# Side-chain swaps in a minibinder against the toxin MazF

Target, MazF from Lentilactobacillus: MKNNTIAIAFITYSDQVGKGKTRPVLIYKQDDAHYQLFKITTKYETKSEHIRKFYYKVQEWQEAGLNRPSWIDTSTLVDFHKEWQIIKVGKLQLDDIIGLDQFLESHRTEYL

Starting binder, 63 residues: DEDDDDDEEQRDLLKQIVSVFEKRHPSEAVIKFVKKVFSSNLSIDEKLRELFSYFSKIEKEQD

Modelled complex:
Amino acid sequence: MKNNTIAIAFITYSDQVGKGKTRPVLIYKQDDAHYQLFKITTKYETKSEHIRKFYYKVQEWQEAGLNRPSWIDTSTLVDFHKEWQIIKVGKLQLDDIIGLDQFLESHRTEYL
Amino acid sequence: DEDDDDDEEQRDLLKQIVSVFEKRHPSEAVIKFVKKVFSSNLSIDEKLRELFSYFSKIEKEQD
Repeated sequence: MKNNTIAIAFITYSDQVGKGKTRPVLIYKQDDAHYQLFKITTKYETKSEHIRKFYYKVQEWQEAGLNRPSWIDTSTLVDFHKEWQIIKVGKLQLDDIIGLDQFLESHRTEYL
Repeated sequence: DEDDDDDEEQRDLLKQIVSVFEKRHPSEAVIKFVKKVFSSNLSIDEKLRELFSYFSKIEKEQD
């Protein structure tokens, strides 16, 4: 899959061995063996300000293949093996590709 | 780090996956498997895992 693909994957919880949730993700980077994913969430209002300051709001979520207004959680890149099960559902639109890159650059020196 | 607990979201995701795969693989076998999974007593997350496993296997066989 190419970068900027919106997909669905099973993502393990960082604090619970063998447990996880199937969720939408963004393929942001990759090498020969792994995708580097951002998780996608609809839960903005219930998050603390410290957490949600890393959430980029997807502007064209319908065109990207998402079912609901969604945010990209940029706080963590999830390392995901390319042999693991993943299903393409869409791709990030140009305006959001640009917007995400600008968002990441504005946070680069403090959190990334 | 907090998870999405919303069953409606997971149910919408399940419907999305089914729609994508039925368009890619419009076969009687796919339709029957989807109906079997949906009529089961599995949780929504377990249903998603079953569909992922099945569809990943089908797509690998086409390579």

The site centres on nonpolar strand residues of MazF, including I8, F10, P24, I87 and V89, which binder helices 1 and 3 cover. Acidic binder residues meet a basic rim formed by target K21, K43, K47 and R68. All structures and effects here come from a prediction model rather than measurement, and real binding may differ.

Each candidate is made from the baseline, the best design so far. Its swaps carry forward only if predicted binding improves.

Candidate 1. D4E makes predicted binding essentially no different. In the binder's N-terminal loop, D4 only grazes target K43, and E4 only grazes target K21. The swap keeps the charge and has little contact to disturb.

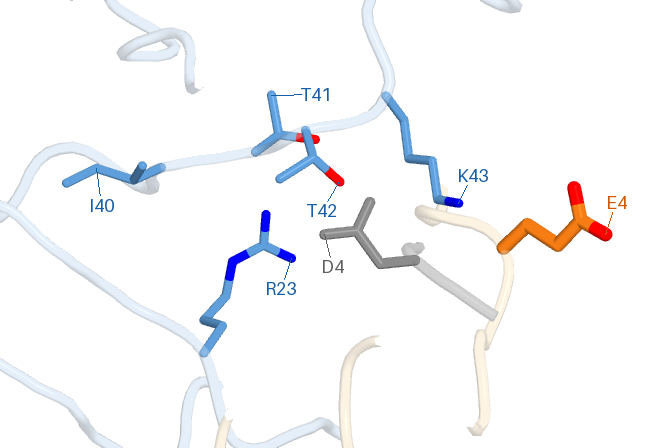
D4E near target R23, T42 and K43, with the old side chain gray, the new one orange and target residues blue. The close-ups each come from a single predicted structure, whose polar contacts are dashed; the text goes by what most predictions agree on, which may be fewer bonds.

Candidate 2. Where E2S, D3E and R24F are made, predicted affinity slips. The loop gives up E2's packing against target K47 and D3's hydrogen bond to target Y13. On helix 1, the F24 side chain cannot replace R24's hydrogen bond to the target K88 backbone. Any of these losses could contribute.

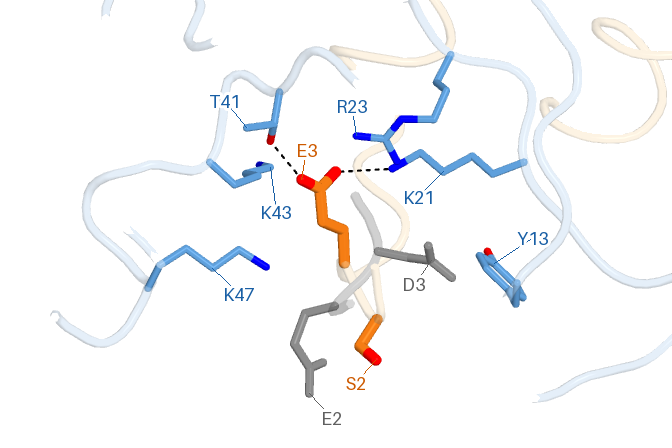
D3E and E2S with target Y13, K21, R23, K43 and K47.

Candidate 3. The L48N, F52M and S53L variant shows improved binding in the model and becomes the baseline. All three sit on helix 3. N48 and L53 turn glancing contacts into packing against target T22 and Q85, respectively. Flexible M52 keeps the ring's partners and adds target T22 and I86. The helix seems to fit more closely, though no single swap can be credited.

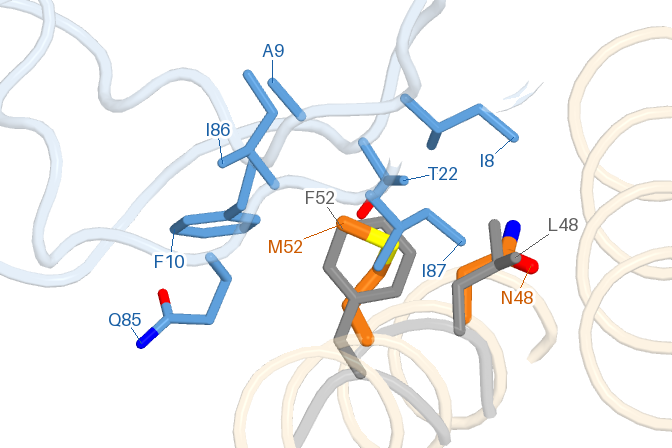
F52M and L48N with target I8, A9, T22, Q85, I86 and I87.

Candidate 4. Grafting D1P, Q10N and K60Y onto the baseline greatly loosens its predicted grip. D1 has no lasting contact in the baseline, while Q10 and K60 hydrogen-bond to the target backbone at T22 and E83. A shorter amide or a bulky ring might break those bonds, but the model cannot place this candidate reliably.

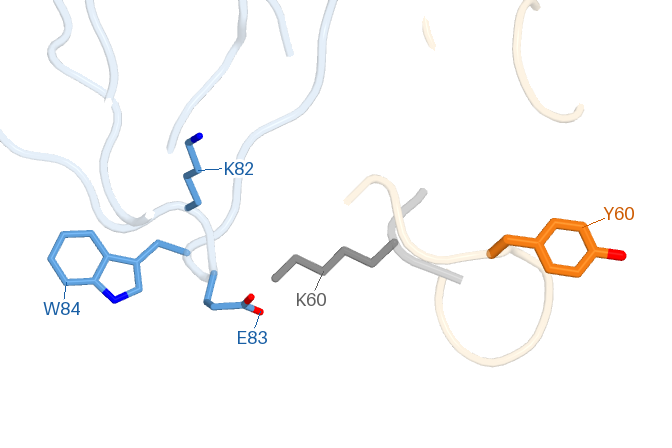
K60Y laid onto the earlier design's pose, beside target K82, E83 and W84.

Candidate 5. E9R, L13A and R24Q make predicted binding weaker. R9 keeps the hydrogen bond to target T42 but brings positive charge close to target R23. Small A13 still touches target T22 but no longer reaches I8, and Q24 lets go of target K88. Repulsion and lost contact along helix 1 are both plausible causes.

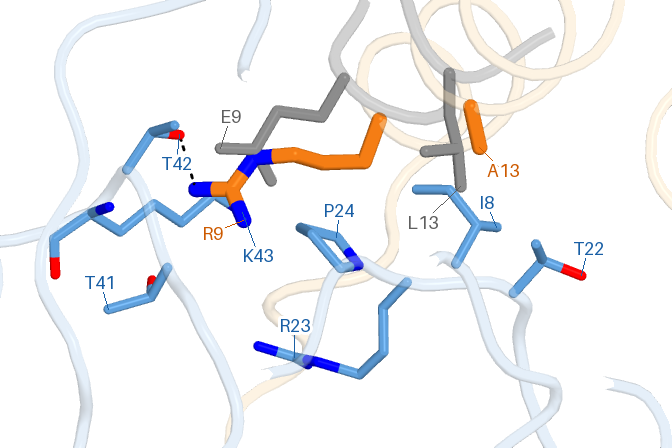
E9R and L13A with target I8, T22, R23 and T42.

Candidate 6. Where E9W, S56V and K60W are made, computed affinity falls sharply. The original residues hydrogen-bond to target T42 and the backbones of target I86 and E83. Trading these polar groups for greasier ones may be costly, but the pose is too uncertain to show new contacts.

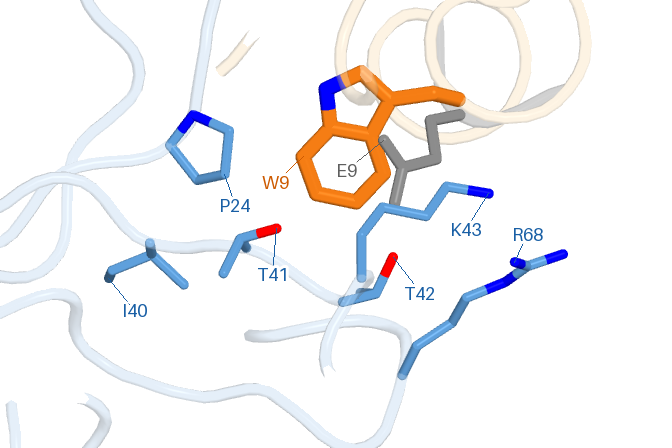
E9W with target P24, T42, K43 and R68.

Candidate 7. The M52V, F55V and S56A variant shows about unchanged predicted binding. V52 keeps only target I87 from methionine's broad footprint, and V55 meets that residue as F55 does. A56 stays against target Q85 but loses the hydrogen bond to the I86 backbone. New bonds from binder E9 and D45 to the target backbone may compensate.

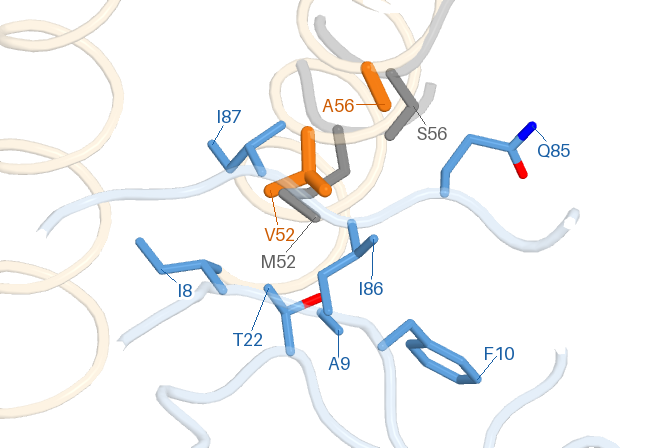
M52V and S56A with target I8, T22, Q85, I86 and I87.

Candidate 8. Adding L13R and R24F to the baseline loosens its modelled grip severely. R13 hydrogen-bonds to the target T22 backbone and rests on P24, but leucine's contact with target I8 is gone. F24 again loses target K88. A charged group beside the nonpolar patch is probably unfavorable, though the two effects are not separated.

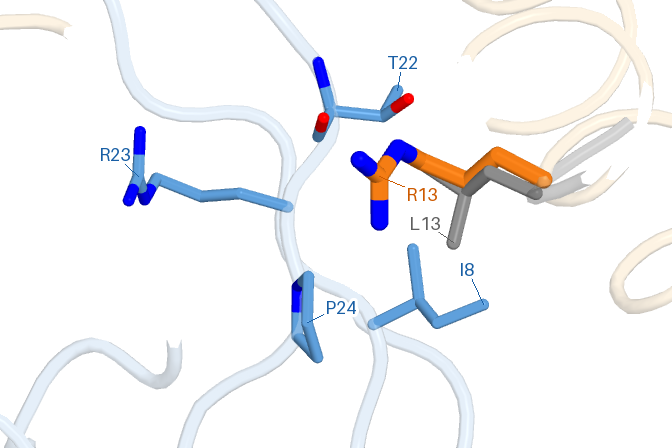
L13R with target I8, T22, R23 and P24.

Candidate 9. E9Q and I17Y make predicted binding much weaker. In the baseline, E9 hydrogen-bonds to target T42, and I17 lies against target I8 and I87. Tyrosine may be too large there, and Q9 gives up a charge near the basic rim. Without a reliable pose, both ideas remain conjecture.

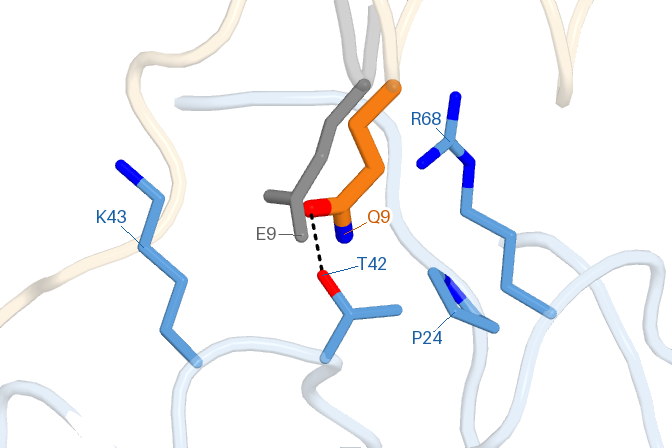
E9Q with target P24, T42, K43 and R68.

Candidate 10. Where E8D, D12N and K60R are made, predicted affinity is roughly preserved. D8 keeps a salt bridge to target R68, while neutral N12 trades its own for simple packing. R60 retains the hydrogen bond to the target E83 backbone. One acidic partner may be enough for target R68 here.

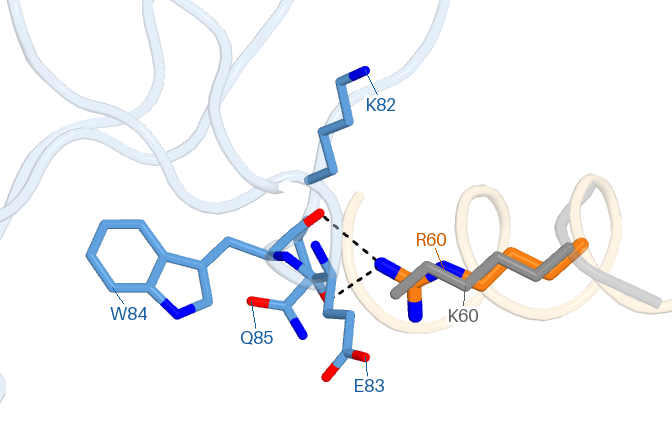
K60R with target K82, E83, W84 and Q85.

Candidate 11. The L13F and R49E variant shows reduced binding in the model. F13 lies along target T22, R23 and P24 and loses I8, while binder I17 loses target I87. E49 still touches target F10 but lacks arginine's hydrogen bond to the target G18 backbone. Shape may matter as well as hydrophobicity at position 13, although the charge reversal could also be responsible.

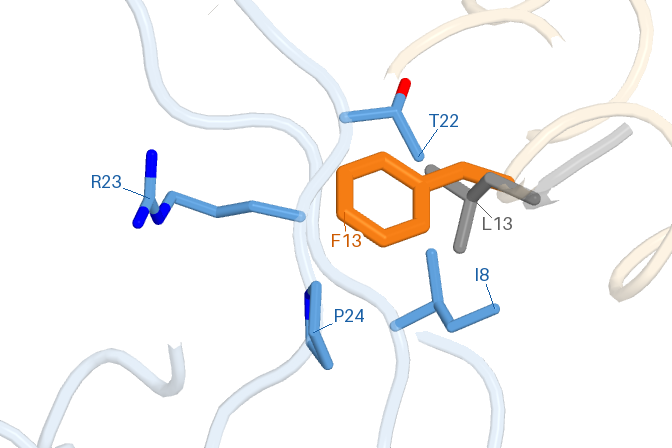
L13F with target I8, T22, R23 and P24.

Candidate 12. Grafting D3E, L13N and R24E onto the baseline loosens its predicted grip. E3 loses the salt bridges that D3 makes to target R23 and K47. Polar N13 hydrogen-bonds to the target T22 backbone but leaves I8, and E24 has no donor for the target K88 backbone.

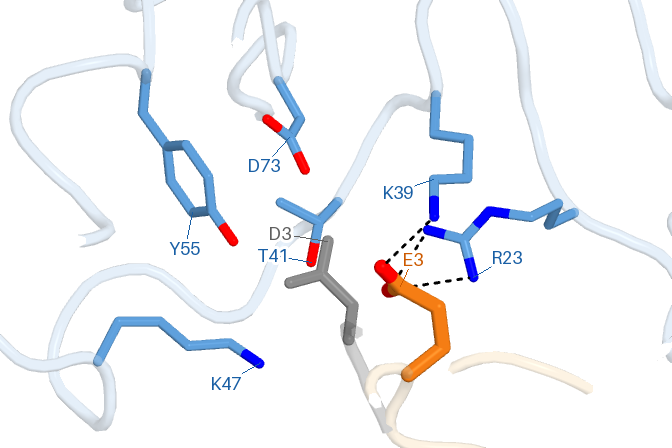
D3E with target R23, K39, T41 and K47.

Candidate 13. D3E alone makes predicted binding about the same. The salt bridges to target R23 and K47 again disappear, so they seem dispensable. This points to L13N, R24E or both as the source of the decline in candidate 12.

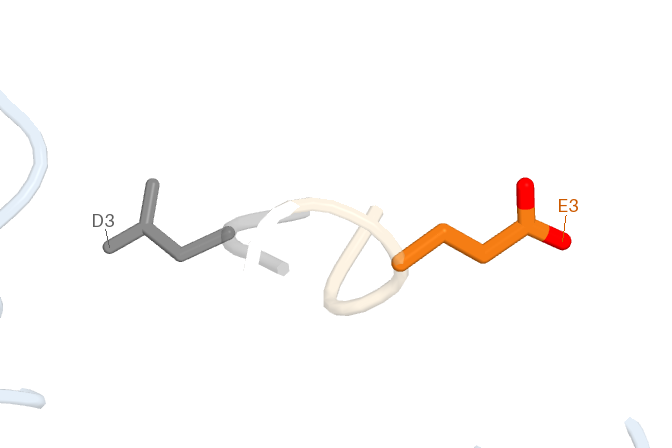
D3E with the old binder laid onto the new pose and no target residue close enough to draw.

Candidate 14. Where D5E is made, computed affinity holds about level. D5 packs and forms a salt bridge with target K21, whereas E5 finds no stable partner. Individual ion pairs from this loop may be worth little because water competes for them.

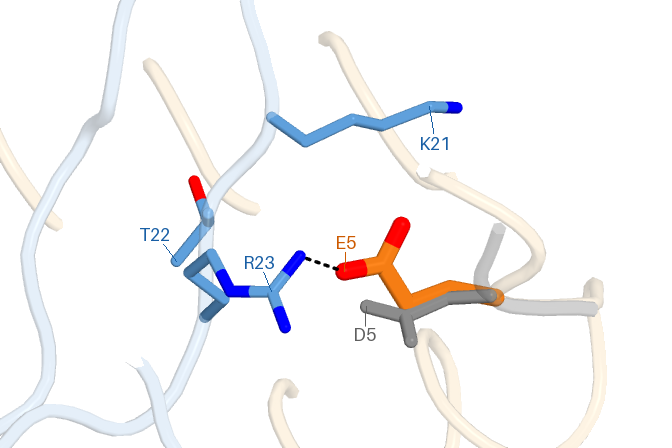
D5E with target K21, T22 and R23.

Candidate 15. The M52V variant shows improved predicted binding and becomes the baseline. V52 keeps target Q85 and I87 but gives up I8, A9, T22 and I86, while binder F21 gains target V89. The smaller footprint does not readily explain the gain, though a compact side chain may let the helices settle better. In candidate 7, F55V, S56A or both apparently cancel this benefit.

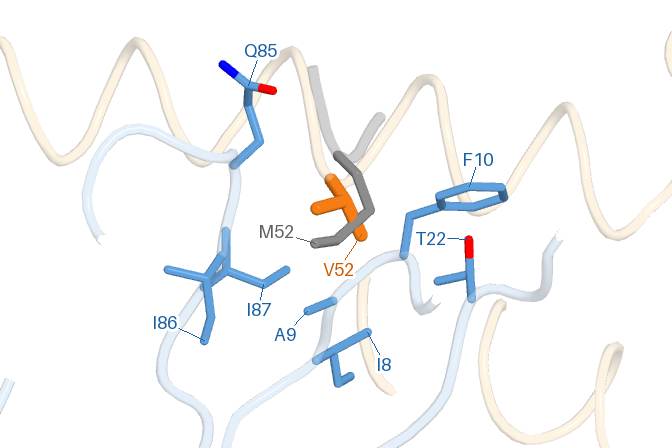
M52V with target I8, A9, T22, Q85, I86 and I87.

Candidate 16. Putting D4N, D6N and K60E on the baseline greatly loosens its predicted grip. The new amides lose the salt bridges from D4 to target K47 and from D6 to target K43. K60 only brushes target K82, E83 and W84, and E60 holds no lasting contact. Less negative charge in the loop may be the cause, as may an acid near target E83.

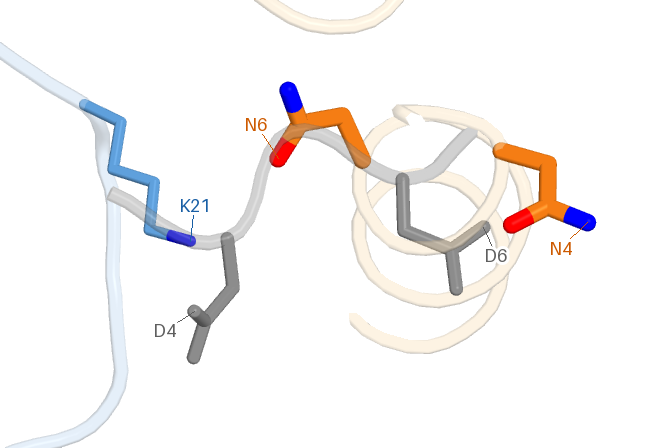
D4N and D6N near target K21, with the old binder laid onto the new pose.

Candidate 17. D45A and S56K make modelled binding weaker. A45 cannot form D45's hydrogen bond to the target T22 backbone. Long K56 exchanges serine's packing against target Q85 for a bond to the K82 backbone. Even with a new salt bridge from binder K60 to target E83, the gains apparently fall short of the losses.

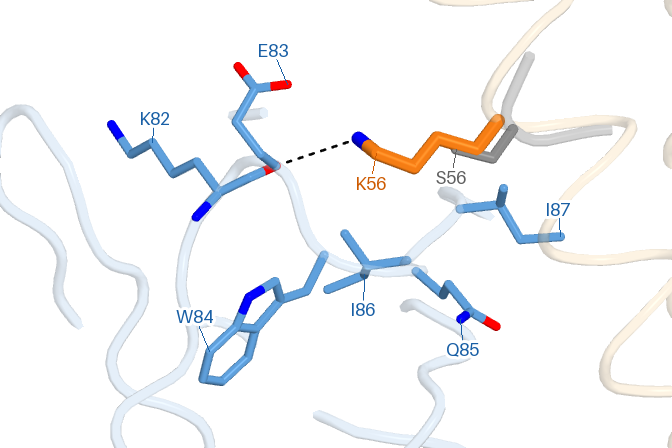
S56K with target K82, E83, Q85 and I86.

Candidate 18. Where F21D, D45N and R49E are made, predicted affinity drops steeply. In the baseline, F21 covers target I87 and V89, D45 bonds to the target T22 backbone, and R49 lies against target F10. Burying aspartate against nonpolar residues is a likely penalty, but the model gives no dependable placement to check this.

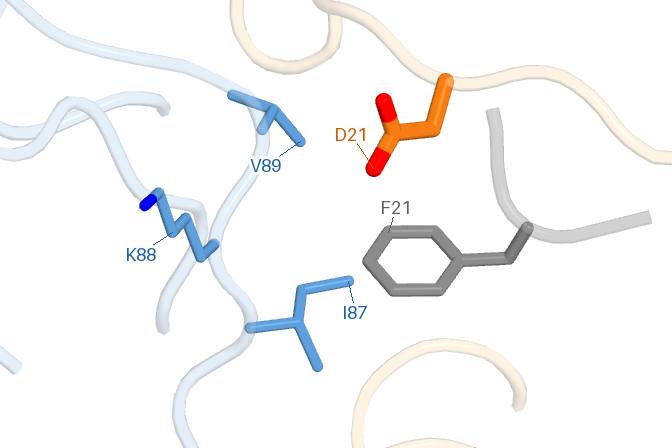
F21D laid onto the earlier design's pose, beside target I87, K88 and V89.

Candidate 19. The Q16W and L53A variant shows improved predicted binding, and both swaps are kept. Q16 touches target N67 and hydrogen-bonds to the G65 backbone. W16 gives up that bond and spreads across target I8, P24, L66, N67 and V89, while A53 largely withdraws from target Q85. Burial of the indole ring is the likelier source of the gain, but neither swap is tested alone.

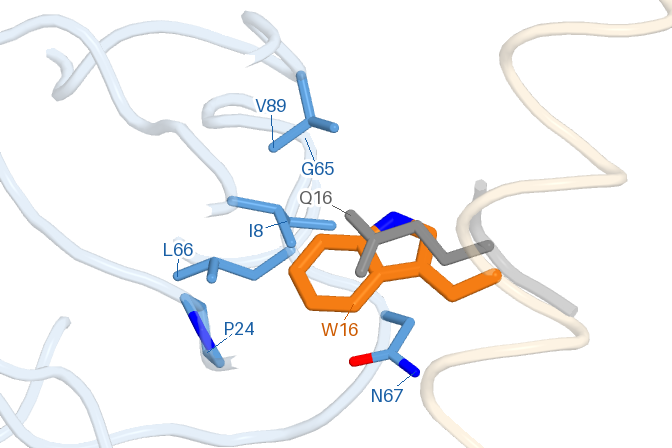
Q16W with target I8, P24, G65, L66, N67 and V89.

The best design overall is candidate 19, which carries Q16W, L48N, F52V and S53A relative to the start. It is predicted to bind far better than the starting binder, and its interface is modelled with confidence.

Final binder: DEDDDDDEEQRDLLKWIVSVFEKRHPSEAVIKFVKKVFSSNLSIDEKNRELVAYFSKIEKEQD

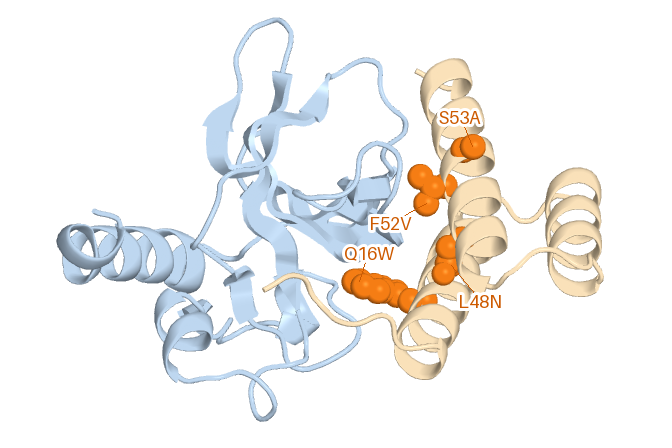
The final complex, with MazF pale blue, the binder pale orange and side chains that differ from the start as orange spheres.

For MazF, the predictions favor a nonpolar face on binder helix 1, with L13, W16, I17 and F21 covering target I8, P24, I87 and V89. Position 16 accommodates a large aromatic, while position 13 seems to suit leucine, since every replacement loses target I8. R24 adds a hydrogen bond to the target K88 backbone that none of its replacements keeps. These preferences are all inferred from combined swaps.

On helix 3, the predictions favor valine over methionine at position 52, against target Q85 and I87. The best design surrounds it with N48 on target T22, R49 on target F10 and small, polar S56 bonded to the target I86 backbone. The binder's N-terminal region appears to do best when it stays acidic opposite the basic rim, and single aspartate-to-glutamate swaps at positions 3, 4 and 5 are tolerated.

The changes to avoid, judging from candidates with weaker predicted binding, are charged or polar residues at binder positions 13 and 21, bulkier ones at 17 and 56, an acid at 49, loss of R24, and removal of negative charge at 4, 6, 9 or 45.